The target was a PH domain-containing protein from Echinostoma caproni.

Target sequence: MDIPVIEPLNLHRSPSEIDEWVEHFELWYSIRKGGMQKQSVLFLTLGGRELYFLVKNLAFPNVPAELPFEKLKSLLLDYILPMDFQATERAKFKSMIRAANMPC

Starting binder sequence: SPMSERERLIAEIAFMTQGYGDLKRVYLRPKREMEEDMAENGASDQDREDLAIIIAAFERFSREVFADLRRKRAALAAA

Here is the predicted structure of the unmutated complex.
């Protein structure tokens, strides 16, 4: 079975393309048997040089690999969408829709 | 006041060198854990592919960082 290769994130792509890359990473990770602490390391490694050093700068003084993945994701997406588009409210709404569709 | 070119290059080299070391350390632990789990419990095709993907990703990251460091060190020597 061929699994799509996750290429490094190119920060010069559009915000929607960057968001799609993150969604692809999340799906790729969701089918793995790993602890949540591995997700942050995999995100930084698979994302590559530009992502890693951007997030390292944004997370200062915290160490990026010690942060939860969701924090790394928000650091990246907030940087890409710097306008006050109420990204938190949109994410909250999407989370509520996803929770309503989940089993149990 | 603005940093000199020399001061900026020194800071960038240090930032990149520390960042590389930090990621390498945290990469090596999950890599080793995957290898140990596969040795103890057998490796699926997915396990082998996932390990290969992670190794290739870190090797690419490493090549890019050292290429950039070479350029910055050359610029520093010329500054």
């Amino acid at each position: 079975m061929d699994i799509p290769v996750i290429e490094p994130l190119n920060l010069h792509r559009s915000p929607s393309e960057i968001d799609e890359w993150v969604e692809h990473f999340e799906l790729w990770y969701s089918i793995r048997k790993g602890g949540m602490q591995k997700q942050s390391v995999l995100f930084l490694t698979l994302g590559g040089r530009e992502l890693y050093f951007l997030v390292k700068n944004l997370a200062f003084p915290n160490v990026p690999a010690e942060l939860p993945f969701e924090k790394l994701k928000s650091l990246l997406l907030d940087y890409i969408l710097p306008m006050d588009f109420q990204a938190t409210e949109r994410a909250k709404f999407k989370s509520m829709i996803r929770a309503a569709n989940m089993p149990c | 006041s603005p940093m000199s070119e020399r001061e900026r290059l020194i800071a960038e080299i240090a930032f990149m060198t520390q960042g590389y070391g930090d990621l390498k350390r945290v990469y090596l632990r999950p890599k080793r854990e995957m290898e140990e789990d596969m040795a103890e419990n057998g490796a699926s095709d997915q396990d082998r592919e996932d390990l290969a993907i992670i190794i290739a990703a870190f090797e690419r990251f490493s090549r890019e960082v050292f290429a950039d460091l070479r350029r910055k060190r050359a610029a520093l020597a010329a500054a």

Every structure here was computed, and every verdict on binding was a prediction from those models rather than a measurement.

The first step made two mutations in the binder, F15L and F58L. Phe15, in its first helix, lay against the target's Phe53, Lys56 and Asn57, while Phe58, in its second, touched the target's Thr45. The variant's predicted grip was far looser than before. No reliable bound arrangement emerged, perhaps because leucine could not cover the same surface as an aromatic ring.

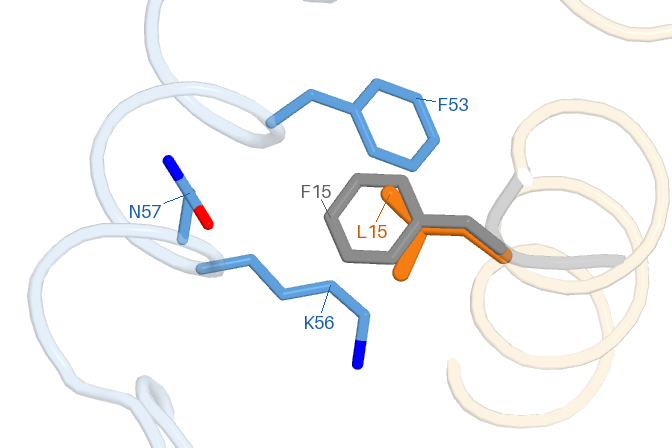
F15L on the earlier pose, with the old side chain gray, the new one orange and the target's Phe53, Lys56 and Asn57 blue. The close-ups each come from a single predicted structure, whose polar contacts are dashed; the discussion ignores those that don't recur across predictions.

Again from the starting design came E64D and D68E, in the second helix, where Glu64 and Asp68 both formed salt bridges with the target's Arg49. The pair was predicted to be favorable for binding and became the current lead. Asp64 kept its bridge, while Glu68 only rested against Arg49. The binder's Gln18 gained a hydrogen bond to Lys56 and its Ile53 reached Trp28, though its Phe61 left Phe53. The benefit may have come from these distant adjustments.

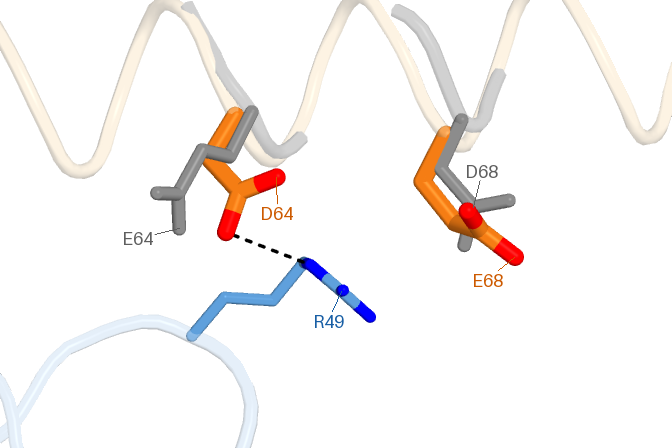
E64D and D68E beside the target's Arg49.

Next came F15Q and F61Y. Phe15 sat on the target's Phe53 patch, and Phe61 lay over Gly48, Arg49 and Tyr52. The modelled bond with the target was much weaker than in the current lead. The complex could not be placed with confidence, and polar groups may have been costly to bury at either site.

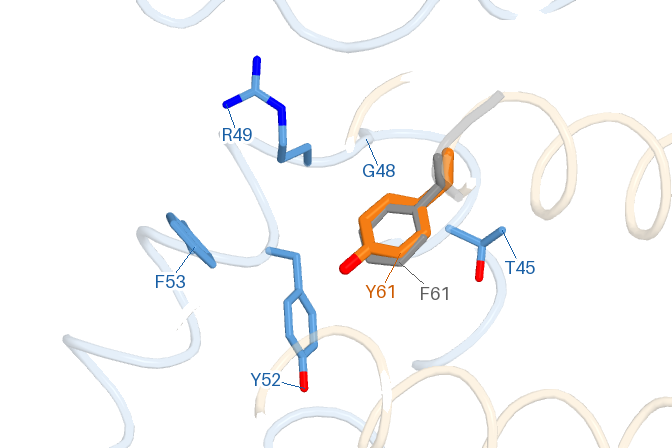
F61Y near the target's Gly48, Arg49 and Tyr52.

Another step changed that same Phe61 and the Asp64 bridged to the target's Arg49. Introducing F61L and D64N decreased the predicted affinity. Leu61 kept Gly48 and Arg49 but no longer reached Tyr52, and neutral Asn64 touched Arg49 without a salt bridge. Either loss could have been responsible.

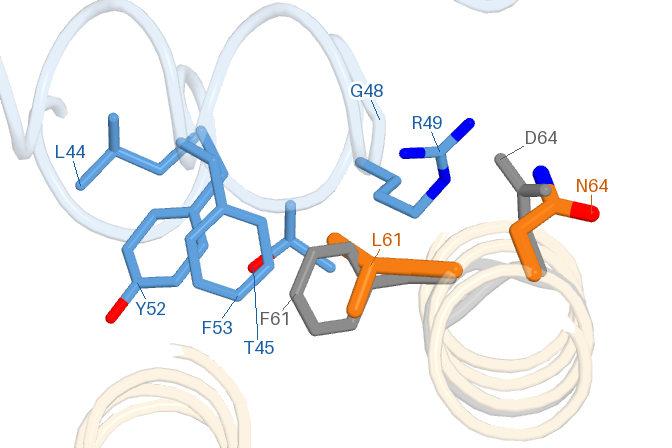
F61L and D64N with the target's Gly48, Arg49 and Tyr52.

D64I and E68M replaced both acidic residues touching the target's Arg49. This variant's binding was assessed as far weaker than the current lead's in the model. Both new side chains still met Arg49, but neither could balance its charge, a likely cost. The binder's Ile53 also lost Trp28, and its Val65 lost Arg49.

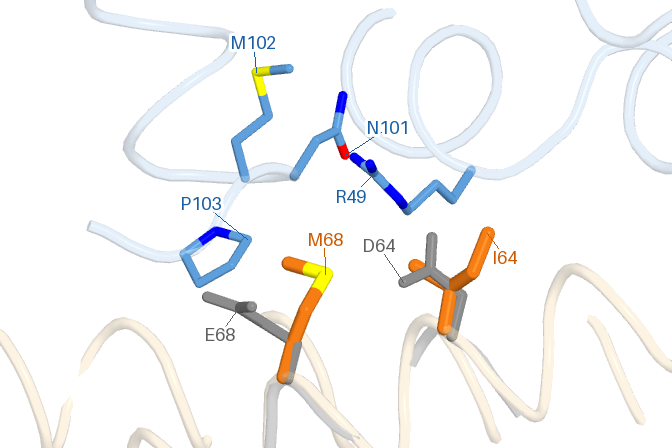
D64I and E68M around the target's Arg49, with the old binder laid onto the new pose.

M34A and F61G followed. Met34, in the first helix, touched the target's Met36, and Phe61 covered Gly48 through its ring's contact with that stretch of helix, including Arg49 and Tyr52. The computed grip was much looser, with no dependable pose. Glycine probably left a hollow in the interface and may have destabilized the binder's helix.

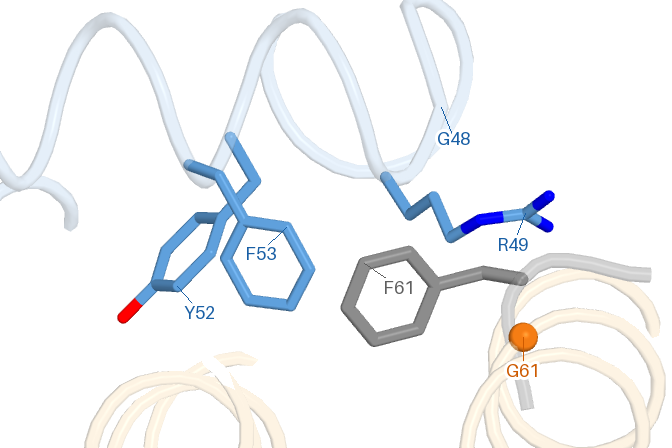
F61G opposite the target's Gly48, Arg49 and Tyr52.

With F15K and F58K, lysines replaced the rings resting on the target's Phe53 patch and Thr45. This was predicted to be strongly unfavorable for binding, and no convincing complex formed. Since leucines had fared similarly here, losing the rings may have mattered more than adding charge.

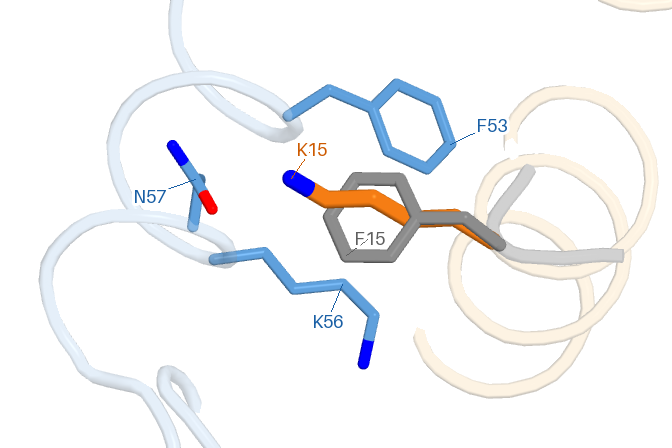
F15K on the earlier pose, by the target's Phe53, Lys56 and Asn57.

The next mutations were G19W and R60I. Gly19, in the first helix, made a backbone hydrogen bond to the target's Tyr52, and Arg60, in the second, leaned on Pro8. The predicted bond with the target was far weaker than in the current lead. The pose was uncertain, plausibly because tryptophan needed room where glycine had allowed a close approach.

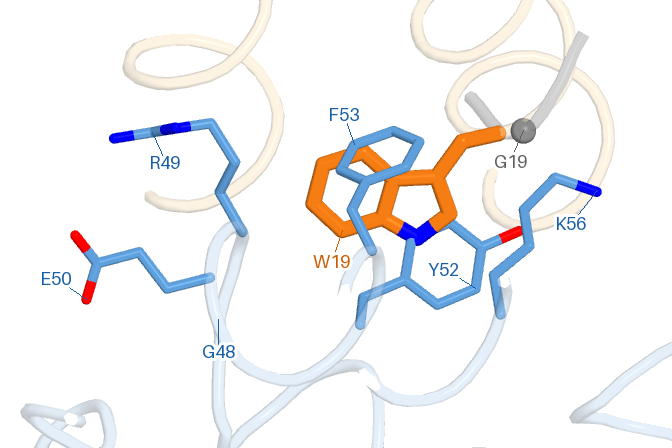
G19W on the earlier pose, near the target's Tyr52, Phe53 and Lys56.

I53W and F61V altered the second helix, where Ile53 touched the target's Trp28 and Phe61 spanned Gly48, Arg49 and Tyr52. Introducing them sharply decreased the modelled affinity. Trp53 met Val5, Ile6 and Leu46 instead of Trp28, Val61 fell short of Tyr52, and the binder's Gln18 lost its hydrogen bond to Lys56. The new packing apparently did not repay these losses.

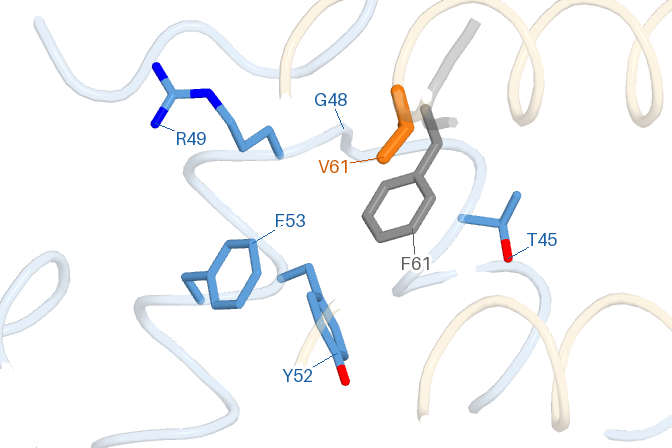
F61V with the target's Gly48, Arg49 and Tyr52.

G19F and R60Y revisited the glycine bonded to the target's Tyr52 and the arginine on its Pro8. Here the predicted binding was much weaker than that of the current lead. No trustworthy pose was found, which again suggested crowding at position 19, although Arg60 had been removed both times.

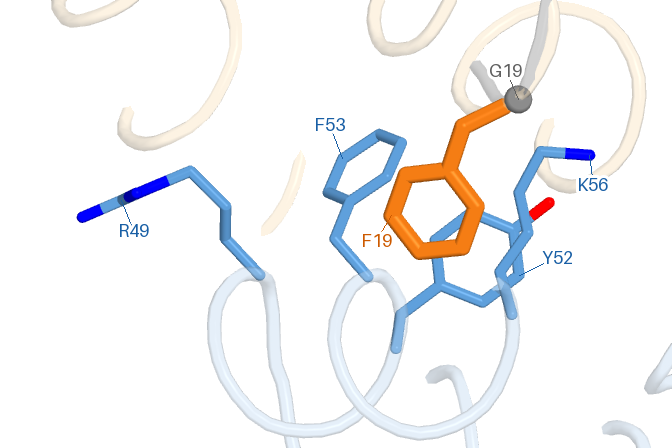
G19F on the earlier pose, near the target's Tyr52, Phe53 and Lys56.

Then came A57Q and E68L, in the second helix. Ala57 nestled against the target's Thr45 and Leu46, and Glu68 lay beside Arg49. The variant's computed grip was far looser than before. Gln57 touched Pro8 and Leu46 but not Thr45, while Leu68 stayed on Arg49. A snug site may have suited glutamine poorly, and Arg49 had lost a neighboring negative charge.

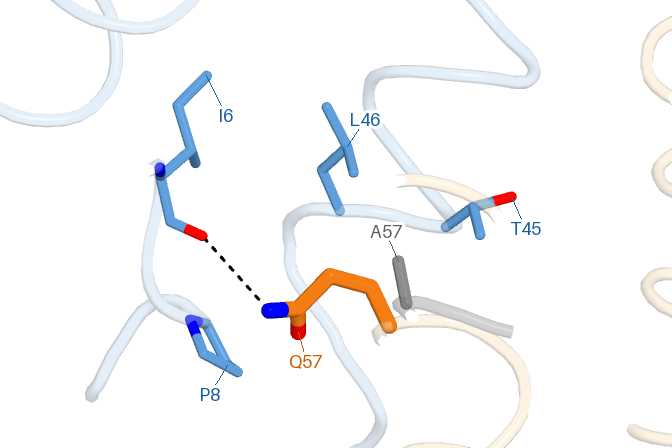
A57Q among the target's Pro8, Thr45 and Leu46.

L23K and F61I changed residues that met the target's Tyr52 from the binder's first and second helices, respectively. The combination was predicted to be highly unfavorable for binding. It gave no settled pose, possibly because a charge and a smaller, branched side chain disrupted the nonpolar cover around that tyrosine.

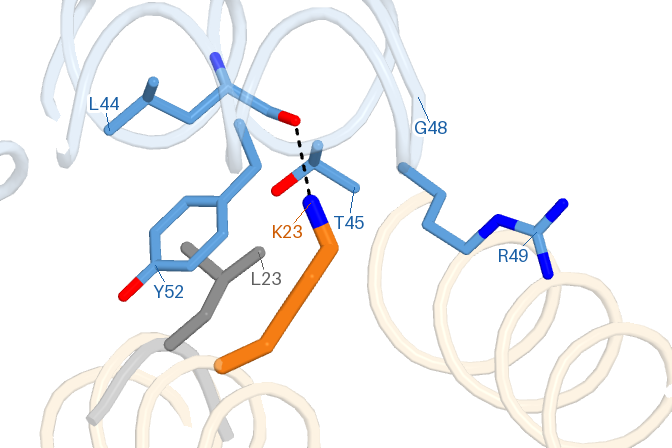
L23K near the target's Leu44, Thr45 and Tyr52.

The following step paired L23Y with A57S. Leu23 rested on the target's Tyr52, and Ala57 on Thr45 and Leu46. The modelled bond with the target was much weaker than in the current lead. Tyr23 touched Thr45 and Tyr52, with a backbone hydrogen bond to the latter, while Ser57 kept only Thr45. The binder shifted, separating its Met16 from Phe53 and its Phe58 from Thr45, and breaking the Asp64 bridge to Arg49. Those losses probably outweighed the local gains.

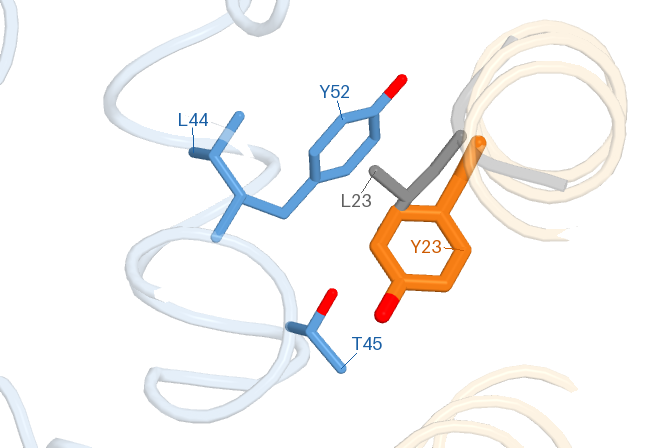
L23Y by the target's Leu44, Thr45 and Tyr52, with the old binder laid onto the new pose.

At Gly19 and Leu23, a helical turn apart and both contacting the target's Tyr52, the next mutations were G19K and L23F. Introducing them greatly decreased the predicted affinity. No credible arrangement emerged, consistent with too much bulk on a closely fitting face.

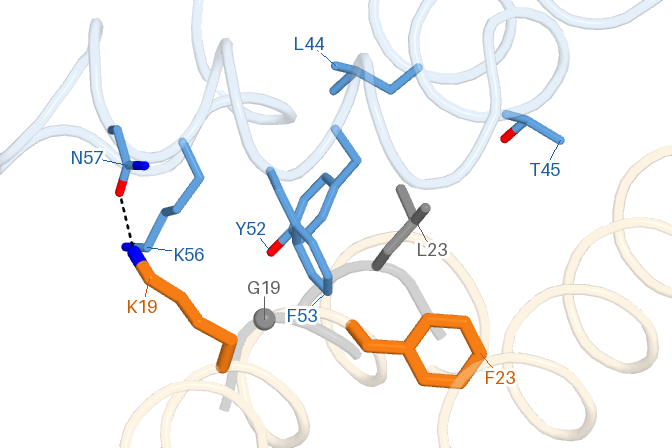
G19K and L23F near the target's Thr45, Tyr52 and Lys56.

E5K and A56L changed one residue in each helix, neither in steady contact with the target. This variant's binding was predicted to be stronger than that of the current lead, which it replaced. Lys5 remained without a steady partner, but Leu56 reached the target's Ile3. The pose shifted, bringing the binder's Leu23 onto Thr45, its Val26 onto Glu66 and its Arg29 into a salt bridge with Glu66. Its Val26, Pro30 and Asp50 left Val41, Gln37 and Met36, respectively. Added hydrophobic packing was a plausible cause, but the mutations were never separated.

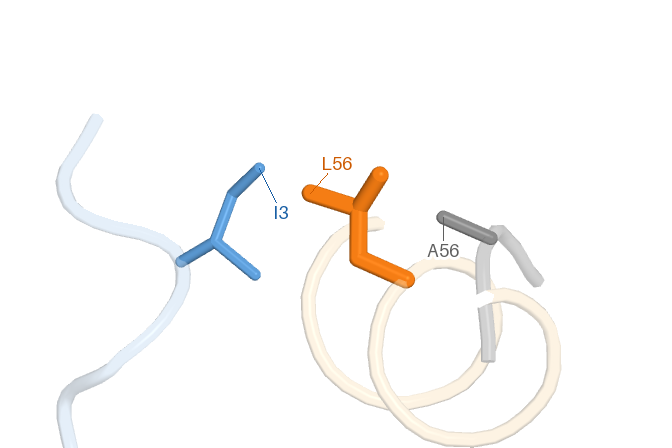
A56L beside the target's Ile3.

On that lead came L23R and V26I, in the first helix. Leu23 lay against the target's Leu44, Thr45 and Tyr52, and Val26 against Ala65 and Glu66. The predicted grip was far looser than before. Arg23 hydrogen-bonded to Thr45 and, through a backbone bond, to Tyr52, but lost Leu44, while Ile26 kept only Ala65. The binder moved, breaking the salt bridges from its Arg29 to Glu66 and its Asp50 to Lys38, which the new contacts seemingly could not offset.

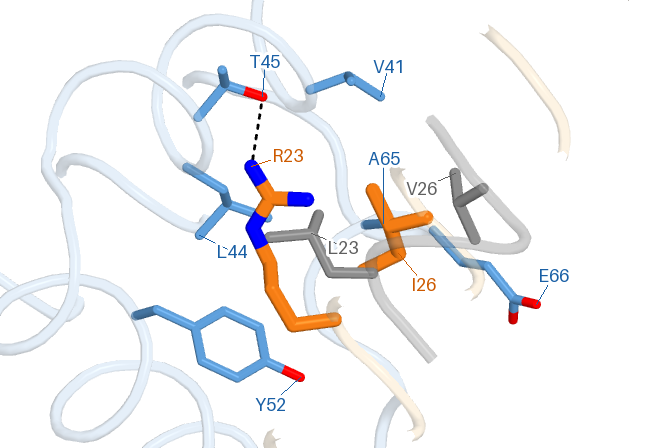
L23R and V26I with the target's Leu44, Thr45, Tyr52, Ala65 and Glu66.

The best design overall therefore carried E64D, D68E, E5K and A56L. It had a confidently modelled interface and was predicted to bind far better than the starting design.

Final binder sequence: SPMSKRERLIAEIAFMTQGYGDLKRVYLRPKREMEEDMAENGASDQDREDLAIIILAFERFSRDVFAELRRKRAALAAA

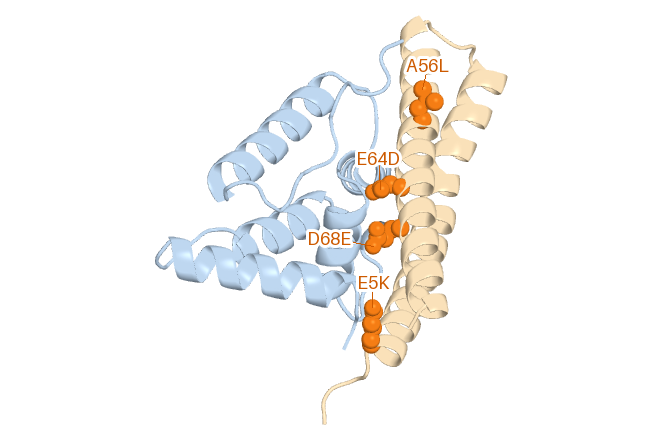
The final complex, with the target pale blue, the binder pale orange and the side chains that differ from the start as orange spheres.

Because mutations always came in pairs, the lessons about single positions remained inferences. The predictions favored a close, largely nonpolar fit along the target's surface from Leu44 to Lys56. On the binder, that meant phenylalanines at 15 against Phe53, at 58 against Thr45 and at 61 over Gly48, Arg49 and Tyr52. It also meant glycine at 19 and leucine at 23 beside Tyr52, and a small alanine at 57 against Leu46.

Around this core, the models favored acidic residues at binder positions 64 and 68 near the target's Arg49, with Asp64 making the salt bridge. The best design also paired its Asp22 with Lys56, its Asp50 with Arg32 and Lys38, and its Arg29 with Glu66. Its Ile53 and Leu56 extended the hydrophobic contact to Trp28 and Ile3, and its Arg60 hydrogen-bonded to the backbone of Ile6 and Leu46.

The predictions argued against replacing the three phenylalanines, adding bulk at 19, putting large or charged residues at 23 or polar ones at 57, and removing negative charge near the target's Arg49. New contacts were no guarantee of better predicted binding when established ones were lost along the way.